The starting design is a 123-residue nanobody that sits with all three CDRs against a putative phage metallopeptidase domain-containing protein from Thermofilum. Every structure and outcome here comes from comparing computed models, and none is measured.

Target sequence: MAKLRYERDPETEKLVRKIVVCLRLDWIDPSRVYVVKSRKSASNAIARIYGLPKVFQVSLGLEPCYVIELISEKFDRLPEEEKIKVLLHELMHIPKTFSGGLRPHGRYTSKRTIDKLYAMLRDAKKSGSC

Starting nanobody: QVQLQESGGGLVQPGGSLRLSCAASGFTFEDYYMNWVRQAPGEGREWVSSIFRNDRFTYYADSVKGRFTIARDNVKNTLYLLMDSLKSDDTAVYYCARSDFNPRYSLSLIESWGQGTQVTVSS

Backbone model:
């Protein structure tokens, strides 16, 4: 029986770091956001985000960090624009404290907000400032 | 209810200095970008400066770099703009603004505005 597998995705991590810097999402430490791909996930989601819980931070002497999981079977087939919007959506769950917690769905994760952020990223790329 | 009230505008000679203040209430002040935006007579609004947290994340339009300093006091919930070496082109209404994101590329990201304070640079 095939089991859930995770593999680190360094190329998408580079893309995430570029998005964070380009849009000046200043509360996000780009060196502490990781990306993994999963296969054989039972989830109906395209992506999920995890924050390192405080008890692990204290017990293991770790700083806050986040992992974006991409469900490969659903994510990999998306057009480039939709992939970026999925990443933006997951990033907006990161609260301004950057403490390992998650912001619930709300106006930060709304389609309107994500579309504005994507448009801003696209315009920044066209002008050469990203 | 979000309230932003600017003060400290006035008439100043070229080369002079001025400090603008913006008193903020109705929100958790330190959780937001705070911004200065100006509008010269007959012109559109121009982003001037933004700050997130204290002085760690400060951003300036090229036209004001080296002359203006943005600062905030998170205890007093007050935003400042220290303007040095003022020129006639700096004549404008200056607005304090709150945003969830850095509005450098798009003022449409600003959802809360103050009433503005007039700065006039003239001999």
């Amino acid at each position: 029986m095939a089991k859930l597998r995770y593999e680190r995705d360094p190329e998408t991590e580079k893309l995430v770091r570029k998005i964070v810097v380009c849009l000046r999402l200043d509360w996000i430490d780009p060196s502490r956001v990781y990306v993994v791909k999963s296969r054989k996930s039972a989830s109906n989601a395209i992506a999920r985000i995890y924050g390192l819980p405080k008890v692990f931070q204290v017990s293991l002497g770790l700083e806050p960090c986040y992992v974006i999981e991409l469900i490969s079977e659903k994510f990999d087939r998306l057009p480039e624009e939709e992939k970026i919007k999925v990443l933006l959506h997951e990033l907006m769950h990161i609260p301004k404290t950057f403490s390992g917690g998650l912001r619930p769905h709300g106006r930060y994760t709304s389609k309107r907000t994500i579309d504005k952020l994507y448009a801003m990223l696209r315009d920044a790329k066209k002008s050469g400032s990203c | 209810q979000v309230q932003l009230q600017e003060s400290g505008g006035g008439l100043v000679q070229p080369g002079g200095s001025l400090r603008l203040s913006c008193a903020a209430s109705g929100f958790t002040f330190e959780d937001y970008y705070m911004n200065w935006v100006r509008q010269a007579p007959g012109e559109g609004r121009e982003w001037v400066s933004s700050i997130f947290r204290n002085d760690r994340f400060t951003y300036y339009a090229d036209s004001v770099k080296g002359r203006f300093t943005i600062a905030r006091d998170n205890v007093k919930n007050t935003l400042y703009l220290l303007m040095d070496s003022l020129k006639s082109d700096d004549t404008a209404v200056y607005y304090c603004a709150r945003s969830d994101f850095n509005p450098r590329y798009s003022l449409s990201l600003i959802e809360s505005w103050g009433q503005g304070t007039q700065v006039t640079v003239s001999s």

Numbering runs sequentially along each chain, without an antibody scheme. The nanobody's Y33, F52, F57 and Y59 gather around D26 on a target loop that also carries R24 and W27. Its D31, R53 and D100 hydrogen-bond to target K96 on a second loop. CDR3 reaches onto the helices, placing F101 among target W27, M92, Y108, T113 and L117, and laying Y105 and L109 against target M120.

## Mutant 1: R53W

R53W, in CDR2, is predicted to bind much worse than the starting design. The arginine donates a hydrogen bond to the backbone of target K96, and with tryptophan the nanobody cannot be placed reliably. A rigid ring may be unable to reach that backbone as the flexible arginine does.

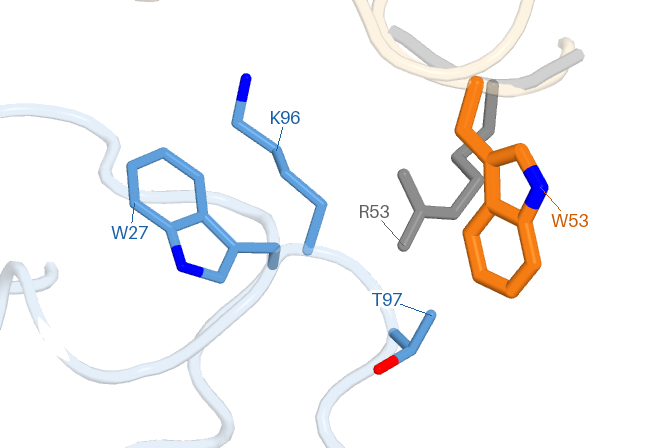
R53W laid onto the earlier pose, with the old side chain gray, the new one orange, and target W27, K96 and T97 blue. The close-ups each come from a single predicted structure, whose polar contacts are dashed; the text counts only contacts that most of the models share.

## Mutant 2: F101I

Predicted affinity is far lower with F101I in CDR3. Phenylalanine fills a largely hydrophobic pocket between target W27 and the helices, whereas the mutant has no dependable binding position. The shorter, branched isoleucine probably leaves much of that space empty.

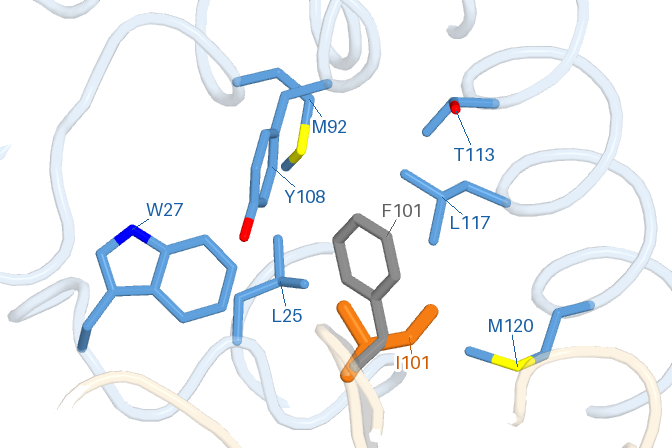
F101I laid onto the earlier pose, among target W27, M92, Y108, T113 and L117.

## Mutant 3: D100W

D100W, next door in CDR3, is predicted to strengthen binding and becomes the best design so far. Aspartate forms a salt bridge with target R107 and a hydrogen bond with target Y108. Tryptophan gives these up, keeps the backbone hydrogen bond to target K96, and lies against target K96, R103 and Y108.

The nanobody's E111 takes over the polar contacts with R107 and Y108, and its F101 now touches target L25. The benefit plausibly comes from covering the long lysine and arginine side chains with a broad ring while the old polar partners stay satisfied.

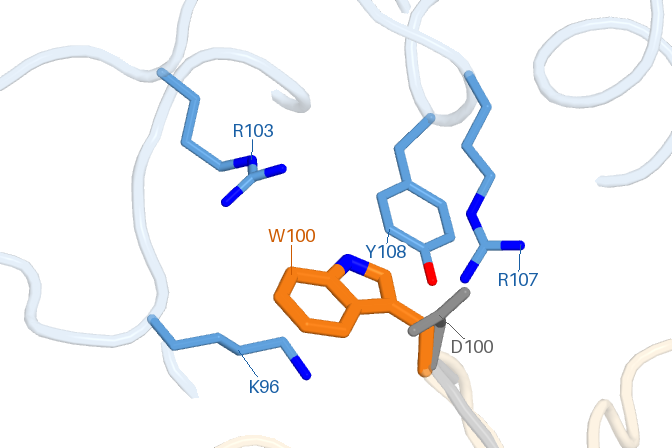
D100W beside target K96, R103, R107 and Y108.

## Mutant 4: F101Y

Adding F101Y to the D100W design reduces predicted binding. The residue leaves its pocket and lies against target K14 and R17, so the modelled nanobody has shifted to another surface. The pocket may have no room or partner for the added hydroxyl.

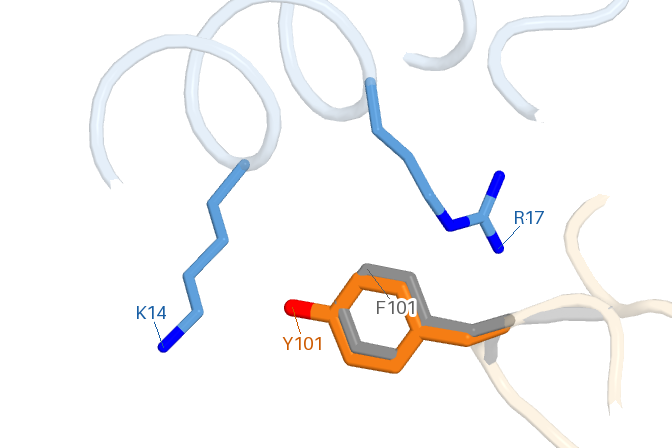
F101Y near target K14 and R17, with the old binder laid onto the new pose.

## Mutant 5: F101M

F101M is predicted to be strongly deleterious. The ring's contacts with target L25, W27 and the helices give way to a complex too uncertain to interpret. Since methionine is also nonpolar, the pocket seems to select for shape as well as hydrophobicity.

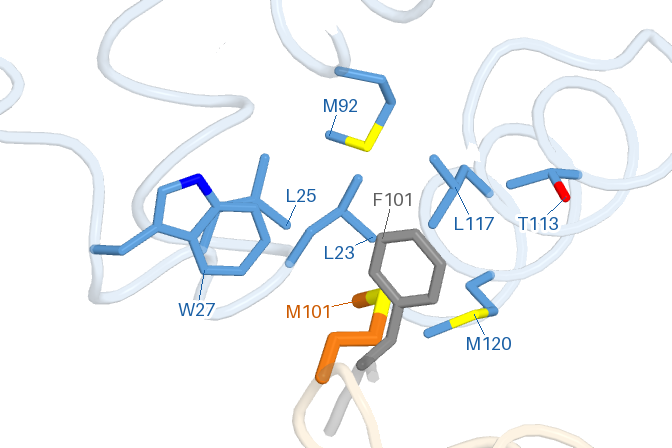
F101M among target L25, W27, M92, T113 and L117.

## Mutant 6: Y105W

The CDR3 substitution Y105W improves predicted binding and is carried forward with D100W. Although tyrosine meets target M120 in the starting design, after D100W it only grazes target S129. Tryptophan rests against target L23 and M120, so the larger ring probably recovers nonpolar contact at an underused position.

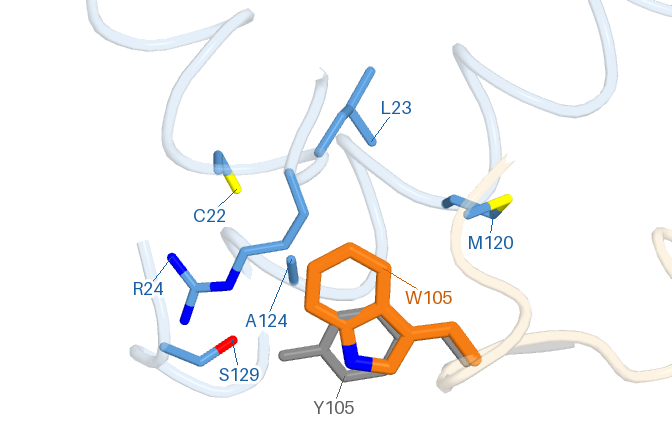
Y105W with target L23, M120, A124 and S129.

## Mutant 7: W105F

With W105F, predicted affinity is much lower than for the best design so far. Phenylalanine keeps target M120 but trades target L23 for A124 and S129, while the nanobody's S106 also reaches M120. These contacts do not explain so large a drop, though tryptophan's advantage over both smaller rings suggests that surface area matters.

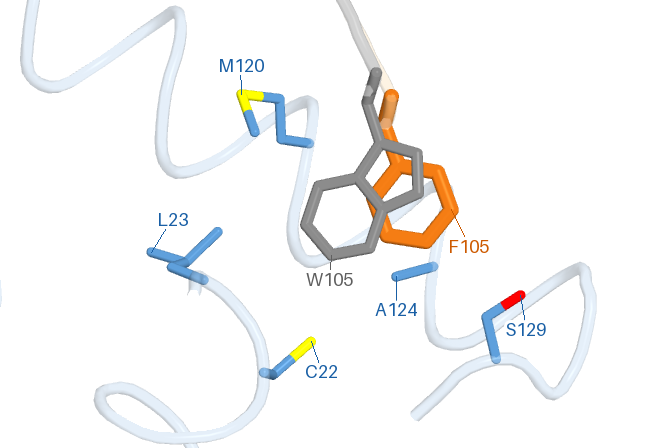
W105F with target C22, L23, M120, A124 and S129.

## Mutant 8: R104W

R104W, also in CDR3, is predicted to be beneficial and joins D100W and Y105W in the best design so far. The arginine sits close to target R24, positive charge beside positive charge, whereas tryptophan lies against that side chain. The nanobody's Y33 also gains contact with target W27, and its S106 with target M120. Relief of repulsion and new packing may both contribute, and this mutant cannot separate them.

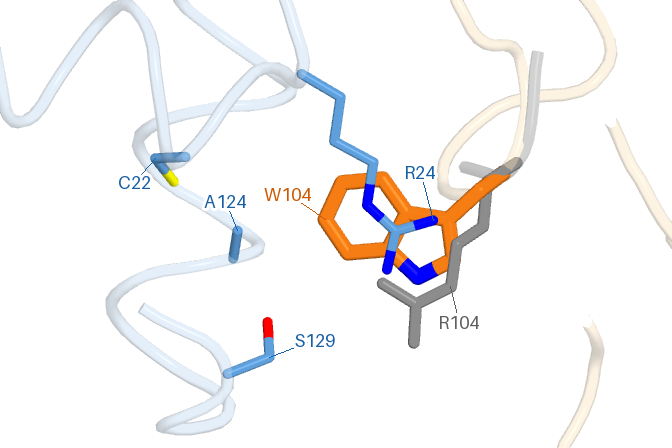
R104W beside target C22, R24, A124 and S129.

## Mutant 9: W100E

W100E is predicted to weaken binding. Glutamate makes a salt bridge with target K96 and a hydrogen bond with target Y108, but no longer covers target R103. The nanobody's F101 and E111 both lose contact with Y108. An added ion pair apparently fails to replace the ring and the neighbouring contacts that accompany it.

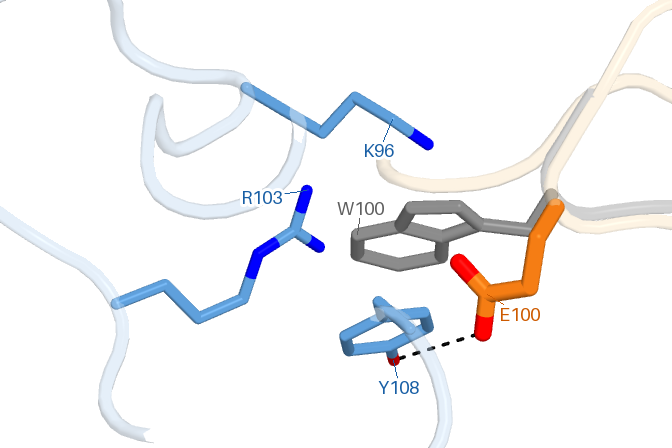
W100E with target K96, R103 and Y108.

## Mutant 10: Y33R

Predicted binding is sharply reduced by Y33R in CDR1. Tyrosine hydrogen-bonds to the backbone of target R24 and D26 and to the D26 side chain, with its ring against D26 and W27. Arginine offers only a salt bridge to D26.

Contacts with target K96 change too: the nanobody's D31 swaps its backbone hydrogen bond for a salt bridge, W100 loses its own backbone bond, and F52 loses contact. Tyrosine may therefore help seat the nanobody against both loops.

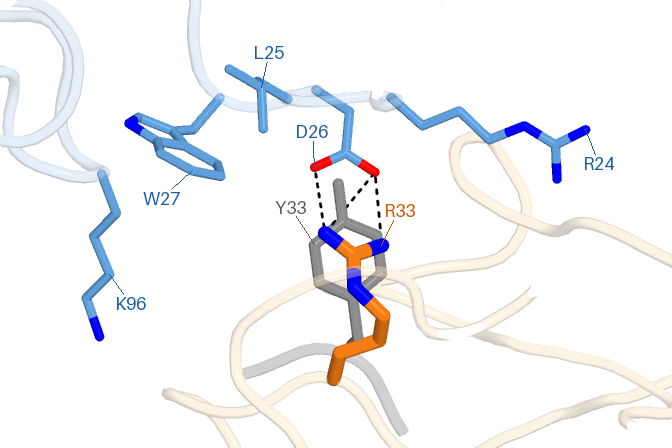
Y33R with target R24, L25, D26, W27 and K96.

## Mutant 11: R53W

R53W, now made in the design with three substitutions, is predicted to bind worse. This time the complex is interpretable: the hydrogen bond to the target K96 backbone is gone, and tryptophan only brushes target W27 and K96. The nanobody's F52 also comes away from target D26. The extra bulk seems to buy little for the bond it costs.

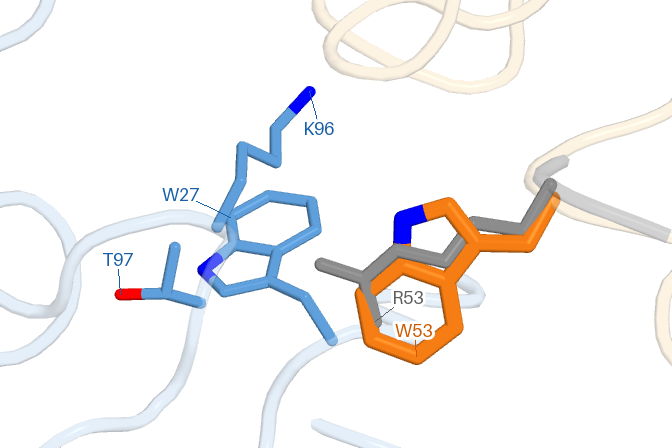
R53W near target W27, K96 and T97.

## Mutant 12: Y33I

Y33I gives a much lower predicted affinity. No trustworthy arrangement emerges, so the new contacts are unknown. Isoleucine has neither the hydroxyl that bonds to the target's D26 loop nor the ring that leans on it, and either loss could be responsible.

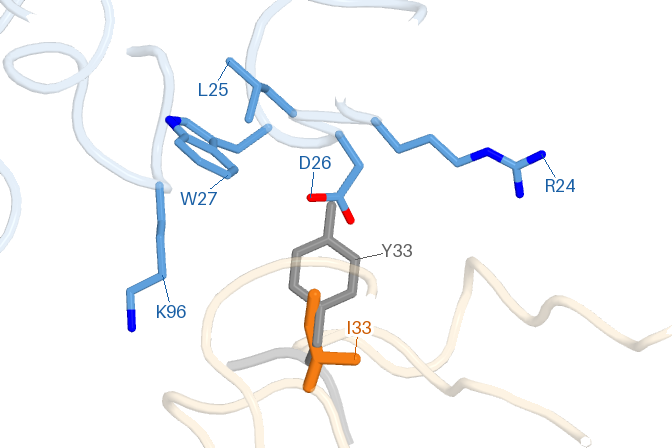
Y33I with target R24, L25, D26, W27 and K96.

## Mutant 13: F52S

In CDR2, F52S is predicted to weaken binding greatly. Phenylalanine spans the two target loops, touching D26, W27 and K96, and with serine the nanobody's placement becomes uncertain. So small a polar side chain would probably leave a gap between them.

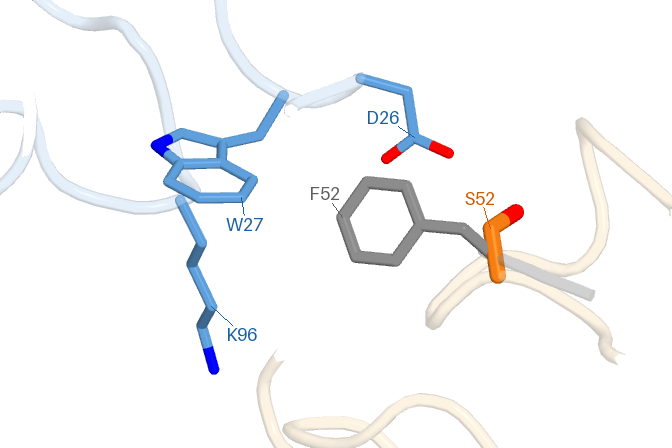
F52S with target D26, W27 and K96.

## Mutant 14: F101I

Repeated in the best design so far, F101I is again predicted to be deleterious. Isoleucine touches only target L25, giving up target W27, M92, Y108, T113 and L117. The added tryptophans may help keep the nanobody docked this time, but they do not make up for the vacated pocket.

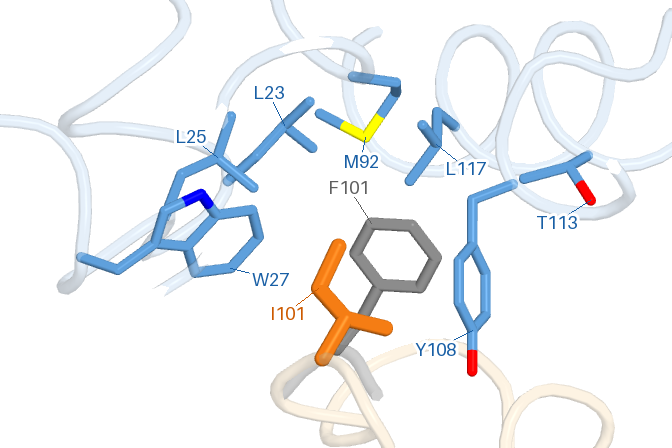
F101I among target L25, W27, M92, Y108, T113 and L117.

## Mutant 15: F57H

Predicted binding is essentially unchanged by F57H in CDR2, and the substitution is not kept. Histidine rests against target D26 as phenylalanine does and adds a hydrogen bond to it. That bond may only repay the cost of taking polar groups out of water.

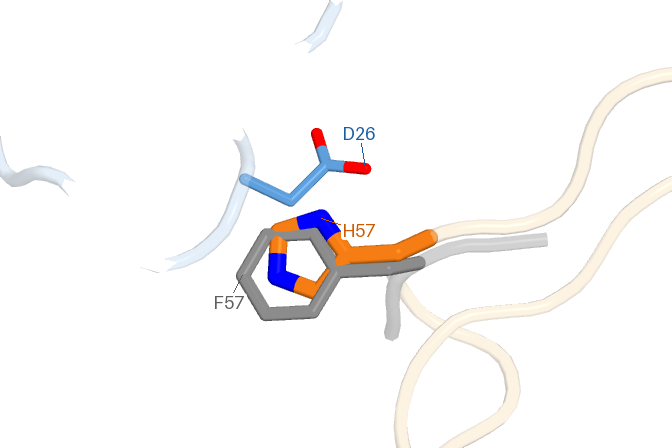
F57H beside target D26.

## Mutant 16: W100Q

The W100Q mutant is predicted to bind far worse. Glutamine keeps the backbone bond to target K96 and adds hydrogen bonds to K96 and target Y108, but lacks the ring's packing against target K96 and R103. Elsewhere, the nanobody's E111 loses its salt bridge to target R107, its W105 leaves target D123, and its S106 leaves target M120. As with glutamate, the losses spread, suggesting that W100 helps position the rest of CDR3.

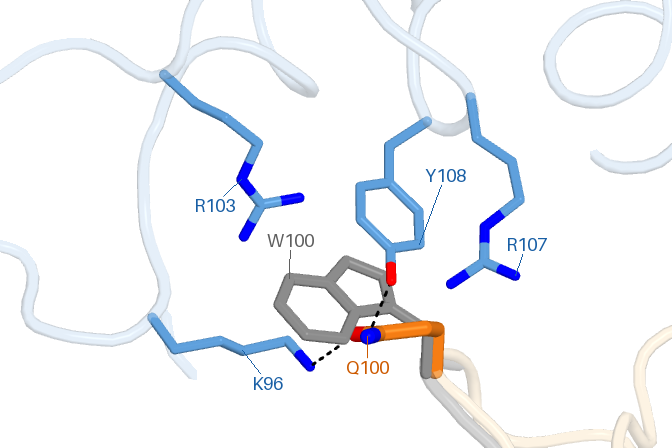
W100Q with target K96, R103, R107 and Y108.

## Mutant 17: Y33H

Y33H greatly reduces predicted binding. Tyrosine's hydrogen bonds to target R24 and D26 are replaced by no well-defined interface. Histidine is aromatic and can form hydrogen bonds, but is probably too short to put a polar atom where the hydroxyl sits.

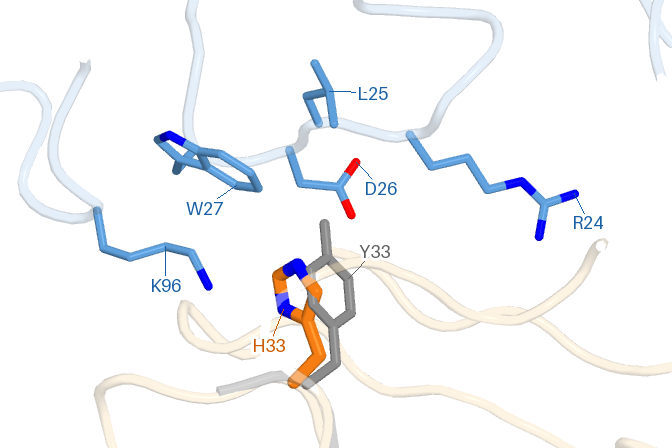
Y33H laid onto the earlier pose, with target R24, L25, D26, W27 and K96.

## Mutant 18: F52R

F52R is predicted to be highly deleterious. Without the ring against target D26, W27 and K96, the modelled complex is unreliable. Arginine could in principle pair with D26, but it would also approach the positive K96. Taken with serine, this suggests that the site prefers a sizeable nonpolar surface.

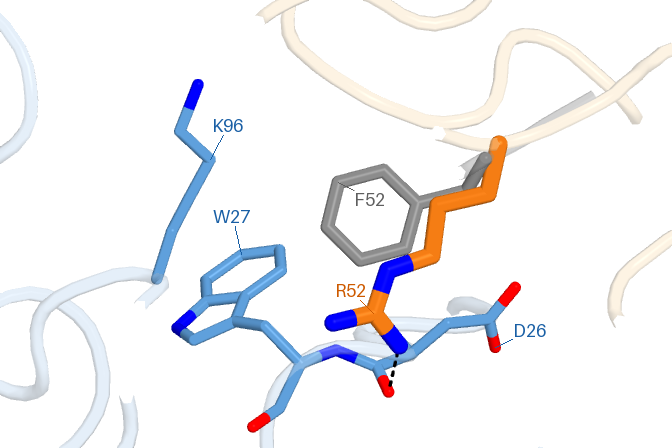
F52R with target D26, W27 and K96.

## The final design and what the target wants

The best design overall carries D100W, R104W and Y105W, and is predicted to bind much better than the start, with a confidently modelled interface.

Final nanobody: QVQLQESGGGLVQPGGSLRLSCAASGFTFEDYYMNWVRQAPGEGREWVSSIFRNDRFTYYADSVKGRFTIARDNVKNTLYLLMDSLKSDDTAVYYCARSWFNPWWSLSLIESWGQGTQVTVSS

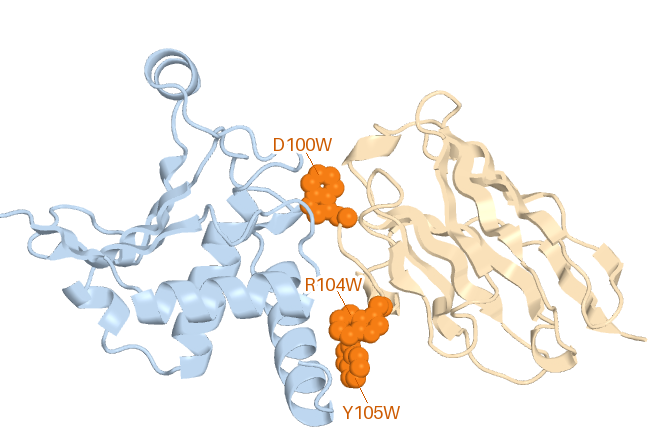
The whole final complex, with the target pale blue, the binder pale orange, and the D100W, R104W and Y105W side chains as orange spheres.

The predictions favor an aromatic core that is present from the start. The nanobody's Y33 supplies a ring and a hydroxyl to the target's D26 loop, its F52 bridges that loop and target K96, and its F101 fills the pocket beside target W27. Nearby, arginine at binder position 53 is preferred to tryptophan, probably for its hydrogen bond to the K96 backbone, while position 57 accepts phenylalanine or histidine.

Around that core, the predictions favor tryptophans in CDR3. W100 covers target K96, R103 and Y108, leaving the nanobody's E111 to pair with target R107. W104 lies against target R24, and W105 ends up along the target helix at M120, D123, A124 and S127.

They argue against placing a positive charge beside target R24, against reshaping the rings at binder positions 33, 52 and 101, and against a smaller ring at 105. Although this surface is rich in charged residues, trading a well-fitted ring at binder position 33 or 100 for a salt bridge or extra hydrogen bonds lowers predicted affinity.